# A minibinder against a β-strand of a Pseudonocardiaceae recombinase

An arginine stood out at the binding site, a charged residue set between a leucine and a valine on a β-strand. The target was a resolvase/invertase-type recombinase catalytic domain-containing protein from Pseudonocardiaceae, and the binder was a 90-residue minibinder. All structures and outcomes were predicted, with no affinity measurements behind them.

Target sequence: MKIRDRVIPVGQTLRVHVLPSAIKNAGKPRVYGYVWGTAQDENQDLLTCWTFDHGWLLSKVFHDDQPGFGPGMTALLDTLRTTDVHAVVVPIRDRYAQAIARRIERSGTSCLVVPG

Starting binder: SPQVFKITVNDAKWVRIKVKPFSLVVDIRLEKLKDGTFKLSSIVYKEDKKGKLKEIGKHESILTPDFQAAPFTAGKKDPYTVIIYNENPN

Predicted structure:
């Protein structure tokens, strides 16, 4: 028995969802996302999955290092002045999520805090 | 009507899922790279009435071991979305 250099197979458990995509992409409500901080990539994945599950088209995600402050929020608000979207989605995983949602709603677009 | 499967993948070995209500077969492989990232590979087939498989989509992505989800689509006329969630992120 060889025990000093034992290779243990790495098992990874995956949960795989398979569902029909919407056939009429032009009929999907279009949304933007906003994420911030060091978990930006993880939070973008969360928003992507959540919006897909709800039949929405996540067409652009804006990013900042600091919540609600920086070029991402500026670009989002500027874009919202000239482009209609159904909503903006933000992740719940941060204490600032509700304040950020209120800031975005003051611009005239609904903002949903995505659970997760 | 989403179909949900829980699978265990080992390094570089393909796992096949039959998605009977949609007549789909999905092959999934996760490969650990030297830098500690994962290469996720997926092939999606449509199964016809005679059991013959036609590839309708292929996807690869490079992920960190703590990835939460890896979504993609397969098919042109009747596209399907596949979302692969990591049940054991770091």
């Amino acid at each position: 028995m060889k025990i000093r250099d034992r290779v243990i197979p790495v098992g990874q458990t995956l949960r795989v969802h398979v569902l029909p995509s919407a056939i009429k992409n032009a009929g999907k409500p279009r949304v933007y996302g906003y994420v911030w901080g060091t978990a930006q990539d993880e939070n973008q994945d969360l928003l992507t999955c959540w919006t897909f599950d709800h039949g929405w088209l996540l067409s652009k995600v804006f990013h900042d290092d600091q919540p609600g402050f920086g070029p991402g929020m500026t670009a989002l608000l500027d874009t919202l002045r000239t482009t209609d979207v159904h909503a903006v989605v933000v992740p719940i995983r941060d204490r600032y999520a509700q304040a950020i949602a209120r800031r975005i709603e003051r611009s005239g677009t609904s903002c949903l805090v995505v659970p997760g | 009507s989403p179909q949900v499967f829980k699978i265990t993948v080992n390094d570089a070995k393909w796992v096949r899922i039959k998605v009977k209500p949609f007549s789909l077969v999905v092959d999934i492989r996760l490969e650990k790279l030297k830098d500690g990232t994962f290469k996720l590979s997926s092939i999606v087939y449509k199964e016809d009435k005679k059991g013959k498989l036609k590839e309708i989509g292929k996807h690869e992505s490079i992920l960190t071991p703590d990835f939460q989800a890896a979504p993609f689509t397969a098919g042109k006329k009747d596209p399907y979305t596949v979302i692969i969630y990591n049940e054991n992120p770091n």

The binder's strands 1 and 7 both made backbone hydrogen bonds along the target segment from Q12 to L19. Binder I7, I17, I28 and I84 gathered around target V16, binder V19, F22 and V82 covered target V18, and binder E87 formed a salt bridge with the arginine, R15. Each round edited the baseline, meaning the best binder so far, and was judged against it. Only edits that ranked higher were carried forward.

## The paired strands and their flanks

Round 1 tested I83W, which ranked lower. On strand 7, I83 had paired its backbone with target H17, whereas the tryptophan variant could not be placed reliably on the target. The large indole may have lacked room beside the paired strands.

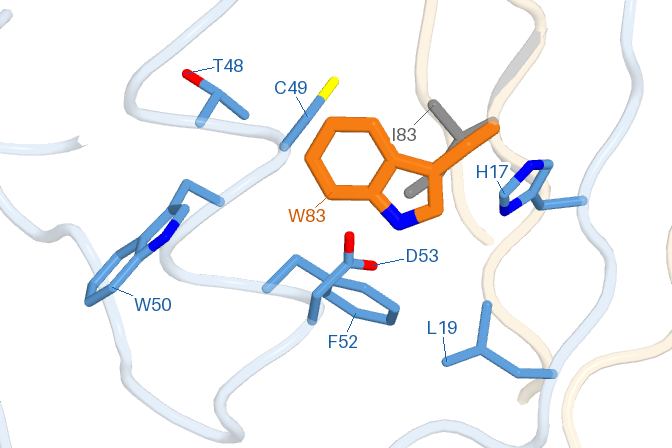
I83W is overlaid on the earlier pose, with the old side chain gray, the new one orange and target residues, including H17, L19 and F52, blue. These views use one predicted model apiece and draw its polar contacts as dashes; the discussion ignores those that don't recur across predictions.

In round 2, N86Y left predicted affinity about the same. The tyrosine, at the end of strand 7, retained the hydrogen bond to target Q12 and added packing against Q12 and L14. The pose shifted, bringing binder P2 against target C49 and binder V4 against target D45, but other contacts were lost, possibly offsetting the gains.

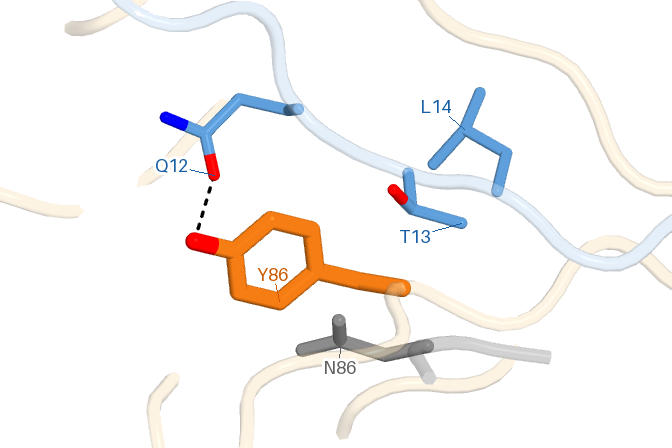
N86Y is shown in the new pose beside target Q12, T13 and L14.

With T81V in round 3, predicted affinity was lower. On strand 7, valine preserved the backbone pairing with target L19 and the packing against L19 and F52, but the hydrogen bonds to target S21 disappeared and the binder moved. Since the side chains are similar in size, the missing hydroxyl was the likely cause.

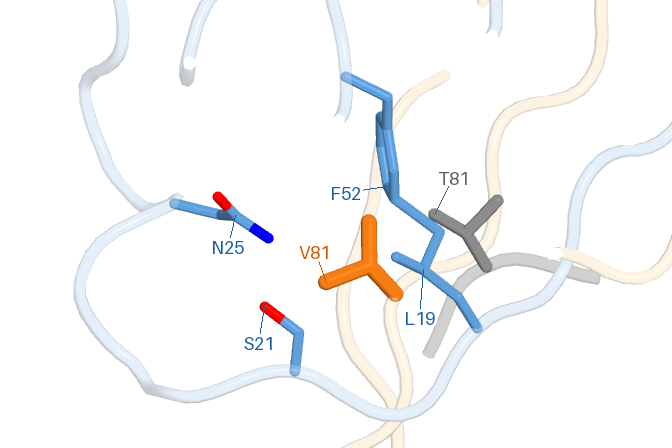
T81V appears among target L19, S21, N25 and F52.

Round 4 introduced V19L, and the model judged binding less likely. V19, on the binder's strand 2, had rested against target V18. Leucine yielded no dependable pose, suggesting that this hydrophobic contact had little space for a longer side chain.

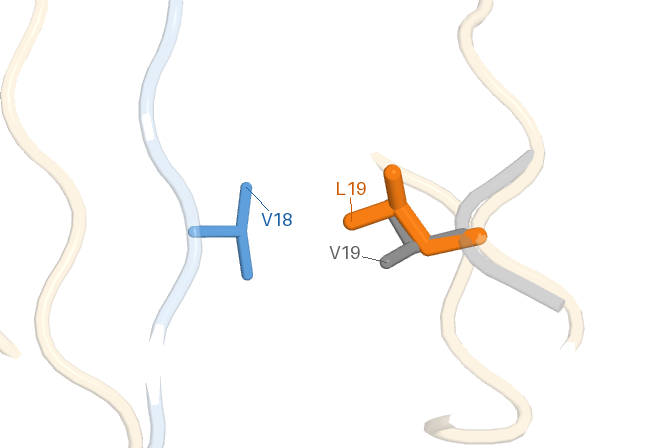
V19L is superimposed on the earlier pose next to target V18.

## Around the target's P20 and S21 loop

The T73Y/D78L variant of round 5 ranked lower. On strand 6, T73 had only grazed target S21, and tyrosine grazed target K24 instead. Binder loop position 78 made no lasting contact in either form. The pose shifted and binder P79 lost its packing against target S21, but neither edit could be singled out.

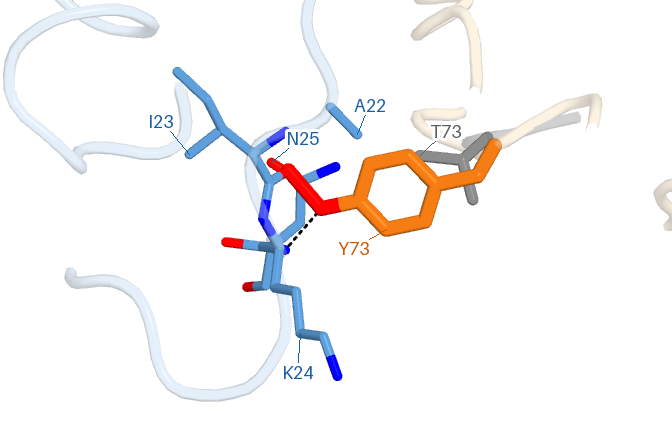
T73Y is shown in the new pose with target A22, I23, K24 and N25.

Round 6 combined F22A/A69K and lowered predicted affinity. The binder's loop residue F22 had covered target V18, L19 and P20, while A69 on strand 6 had lightly brushed target D45 and C49. The variant's placement was uncertain. Removing the aromatic cover was a plausible cause, although the long, charged lysine could also have interfered.

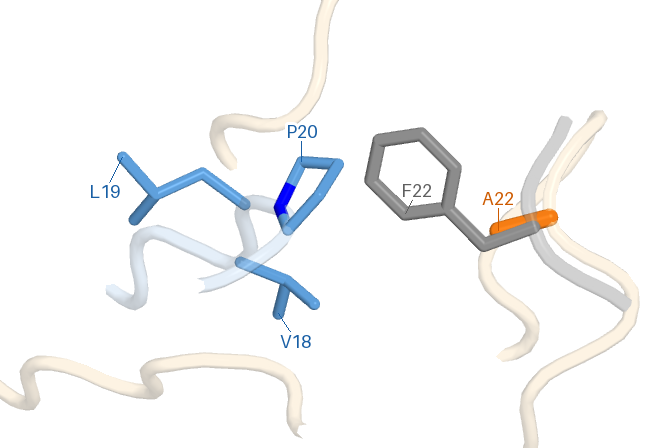
F22A is overlaid on the earlier pose beside target V18, L19 and P20.

In round 7, F38Y/P79S ranked about level with the baseline. Either ring at position 38, on strand 4, made only marginal contact with target Q12. Serine at loop position 79 kept the backbone hydrogen bond to target S21 but gave up proline's packing there, which suggested that this packing mattered little.

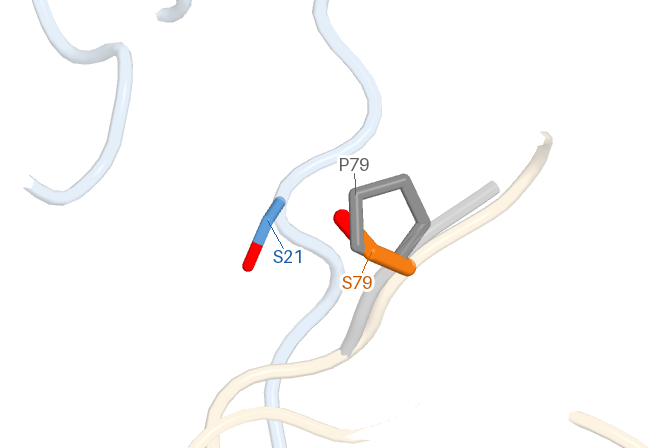
P79S appears in the new pose next to target S21.

## The target's L14 and V16 surface and the R30 patch

Round 8 tested N86L, and predicted affinity was far higher. Leucine gave up asparagine's hydrogen bond to target Q12 and settled against target L14. The pose shifted, adding contacts of binder P2 and V4 with target C49 and D45, respectively.

Tyrosine had made similar gains in round 2, including contact with target L14, without benefit, so contacts alone did not explain the difference. A compact aliphatic side chain may have suited this hydrophobic spot better than a polar amide or a bulky phenol. N86L was carried forward as the new baseline.

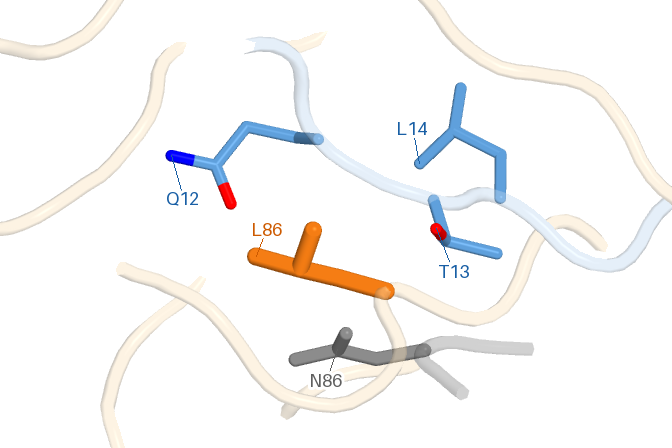
N86L is shown in the new pose beside target Q12, T13 and L14.

F5S, in round 9, ranked lower. Both residues paired their backbone with target V16 from strand 1, although contacts changed elsewhere, including loss of a hydrogen bond between binder D66 and target T83. The local contacts offered no explanation. Phenylalanine may have supported the strand or the binder's own packing better than a small polar residue.

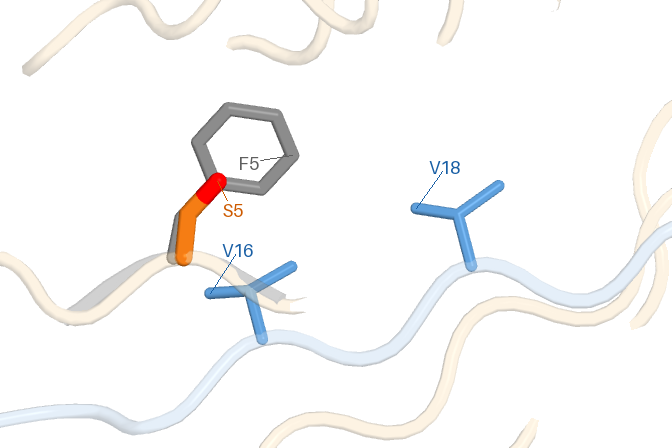
F5S appears with target V16 and V18.

Round 10 introduced F67R, which made binding far less likely by the model. In the baseline, this binder loop residue lay against target R30, L57 and S59, outside the main strand pairing. No reliable pose emerged with arginine, probably because it replaced aromatic packing with a positive charge near target R30.

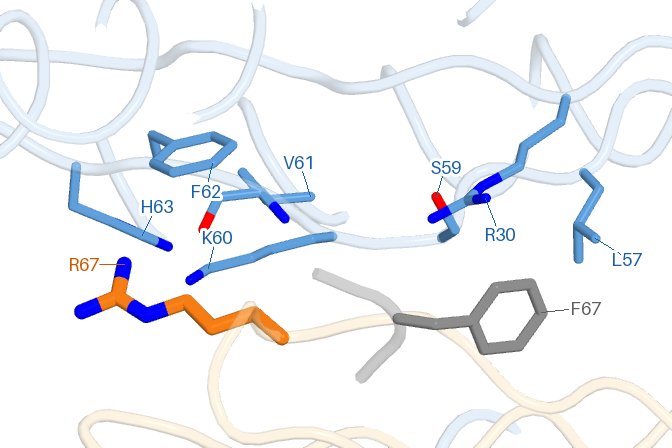
F67R is overlaid on the earlier pose near target R30, L57, S59 and K60.

Predicted affinity was far lower for V4D/L86Y in round 11. V4 on strand 1 had contacted target H17 and D45, and binder L86 had contacted target L14, but the variant had no well-defined placement. Aspartate may have been repelled by target D45, and tyrosine had already fared less well than leucine at position 86. Their shares of the loss were not separated.

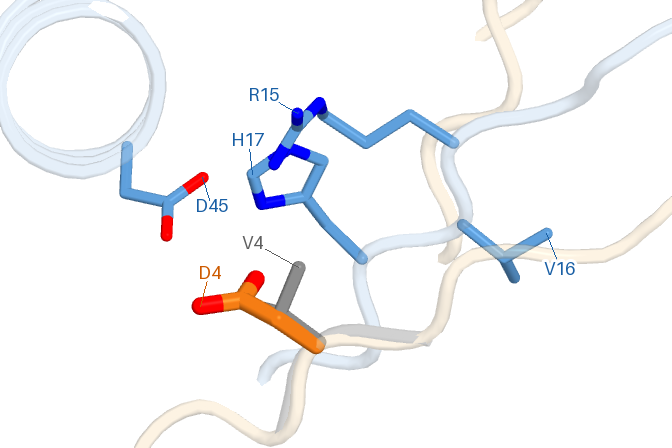
V4D is superimposed on the earlier pose with target R15, V16, H17 and D45.

Round 12 paired F5A/V82L and ranked far lower. Strand 1 slipped by two residues: binder position 5 paired with target L14 instead of V16, and binder Q3 with target V16 instead of V18. On strand 7, L82 packed against target V18, which valine had only skimmed. The altered register plausibly contributed, though this round could not assign it to either edit.

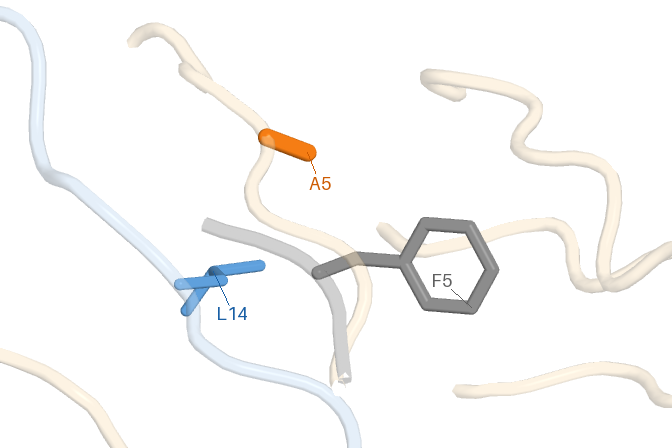
F5A is shown in the new pose beside target L14.

In round 13, F5N/K6Y gave far lower predicted affinity. N5 retained the backbone bond to target V16. Binder K6 had touched target T13 and sat near the like-charged R15, whereas tyrosine packed against R15 and hydrogen-bonded to it. Elsewhere, binder D66 lost its links to target R30 and T83. Every variant lacking F5 had ranked lower, which pointed to that ring, although K6Y was not isolated.

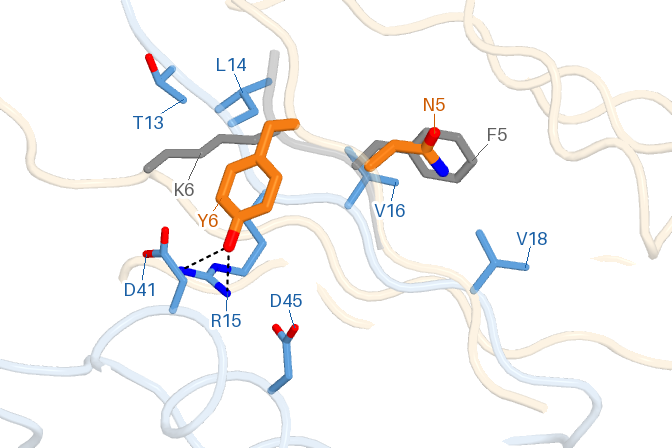
F5N/K6Y appears with target residues including T13, R15, V16 and D41.

The model rated I28Y, in round 14, less likely to bind. From strand 3, isoleucine had met target V16, while tyrosine reached target L14 instead. Binder I7 and V9 both lost contact with that leucine, suggesting that the larger ring displaced existing hydrophobic packing.

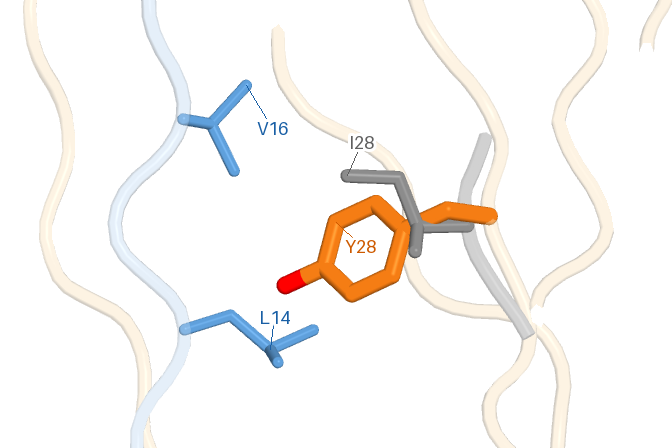
I28Y is shown beside target L14 and V16.

## Along the target strand, from T13 to P20

Round 15 tested Q3D, which ranked lower. The backbone bond from strand 1 to target V18 persisted, and no contact change explained the result. Aspartate's charge or its poor fit to β-strands may have been responsible.

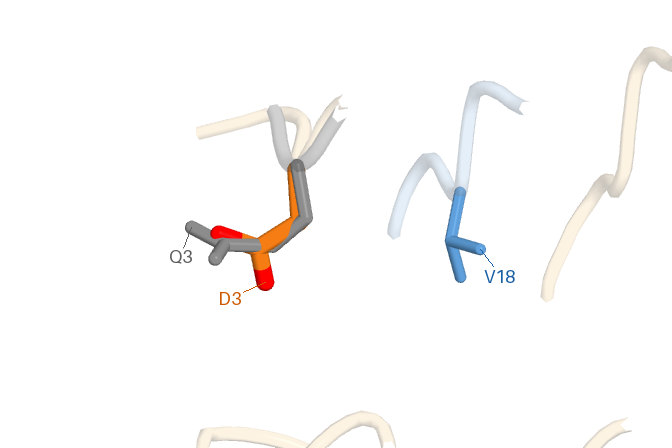
Q3D appears next to target V18.

Predicted affinity was essentially unchanged by Y80V in round 16. At the start of strand 7, tyrosine had leaned on target P20, whereas valine made only glancing contact with target V18 through S21. Binder L86 also gained contact with target Q12. A large ring therefore seemed dispensable at position 80.

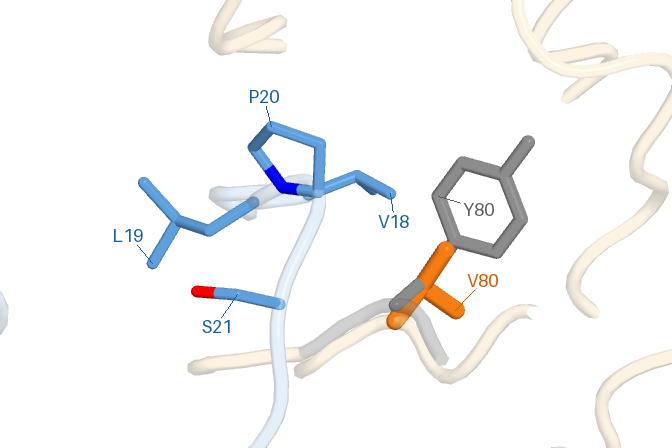
Y80V is shown along target V18, L19, P20 and S21.

In round 17, Y85I lowered predicted affinity. From strand 7, tyrosine had packed against target H17, T48 and L58 and hydrogen-bonded to the L58 backbone. Isoleucine retained only the backbone pairing with target R15. It lacked both the reach and the hydroxyl, and new contacts from binder I83 and E87 apparently did not compensate.

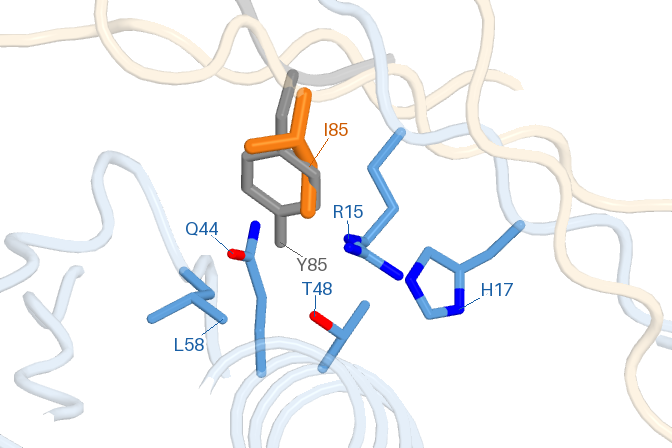
Y85I appears among target R15, H17, Q44, T48 and L58.

Round 18 tested V82L alone, and it ranked lower. Leucine again turned a light touch on target V18 into packing, so closer contact did not ensure a better design. The β-branched valine may have suited the strand better. The loss was smaller than in round 12, implying that F5A had added to it there.

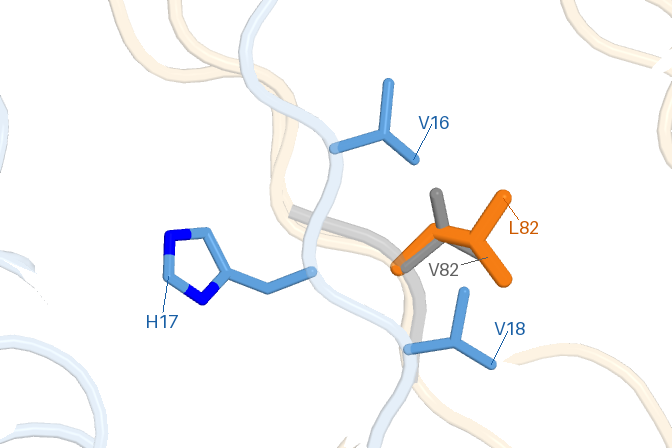
V82L is shown with target V16, H17 and V18.

Round 19 combined Y80H/E87L, and predicted affinity was higher. Histidine kept the contact with target P20 and added target L19. In the loop after strand 7, leucine lost the salt bridge to target R15 but preserved the backbone bond to target T13 and the packing against both residues. Binder V4 also regained contact with R15.

The salt bridge thus appeared dispensable, perhaps because arginine's aliphatic stem offers a surface for nonpolar packing. Neither edit was isolated, and both were carried forward.

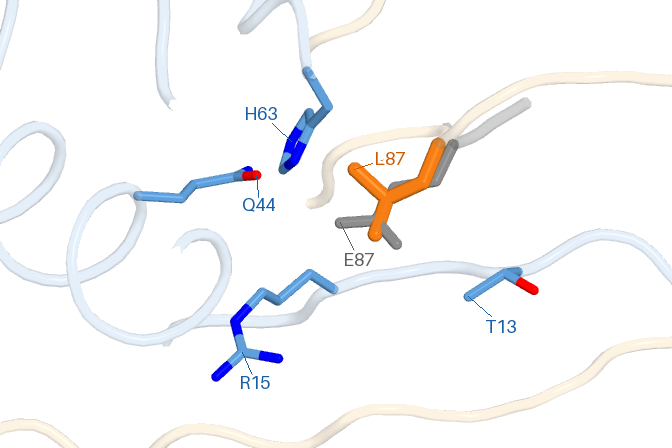
E87L appears beside target T13, R15, Q44 and H63.

## The interface as a whole

The best design carried Y80H/N86L/E87L. It ranked far higher than the starting binder, and its interface was predicted with confidence.

Final binder: SPQVFKITVNDAKWVRIKVKPFSLVVDIRLEKLKDGTFKLSSIVYKEDKKGKLKEIGKHESILTPDFQAAPFTAGKKDPHTVIIYLLNPN

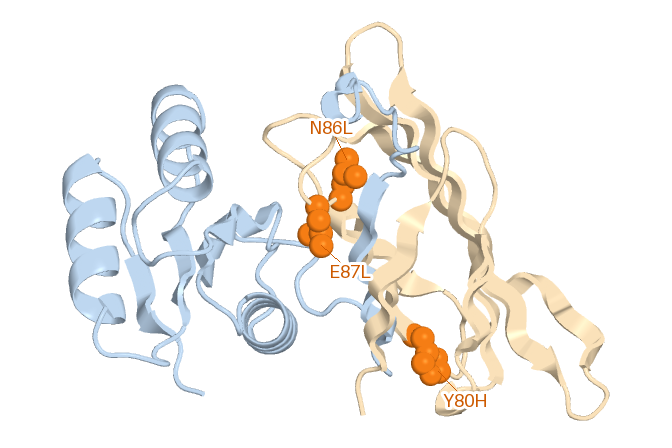
The final complex is shown with the target pale blue, the binder pale orange and the side chains of Y80H/N86L/E87L as orange spheres.

The predictions favored a binder that held the target strand through the backbones of strands 1 and 7, with closely fitted hydrophobic side chains around it. The clearest gain came from leucine at binder position 86, against target L14. Binder V19, I28, V82 and I83 were each preferred to the larger residue tried. Aromatic residues were favored at binder positions 5, 67 and 85, and less certainly at 22, while position 81 favored a small hydroxyl-bearing side chain near target S21.

Binder position 80 was more permissive, and histidine there together with leucine at 87 was favored despite the lost salt bridge. The predictions argued against extra bulk around target V16 and V18, aspartate early in binder strand 1, a positive charge facing target R30, and changes that moved the strand pairing out of register.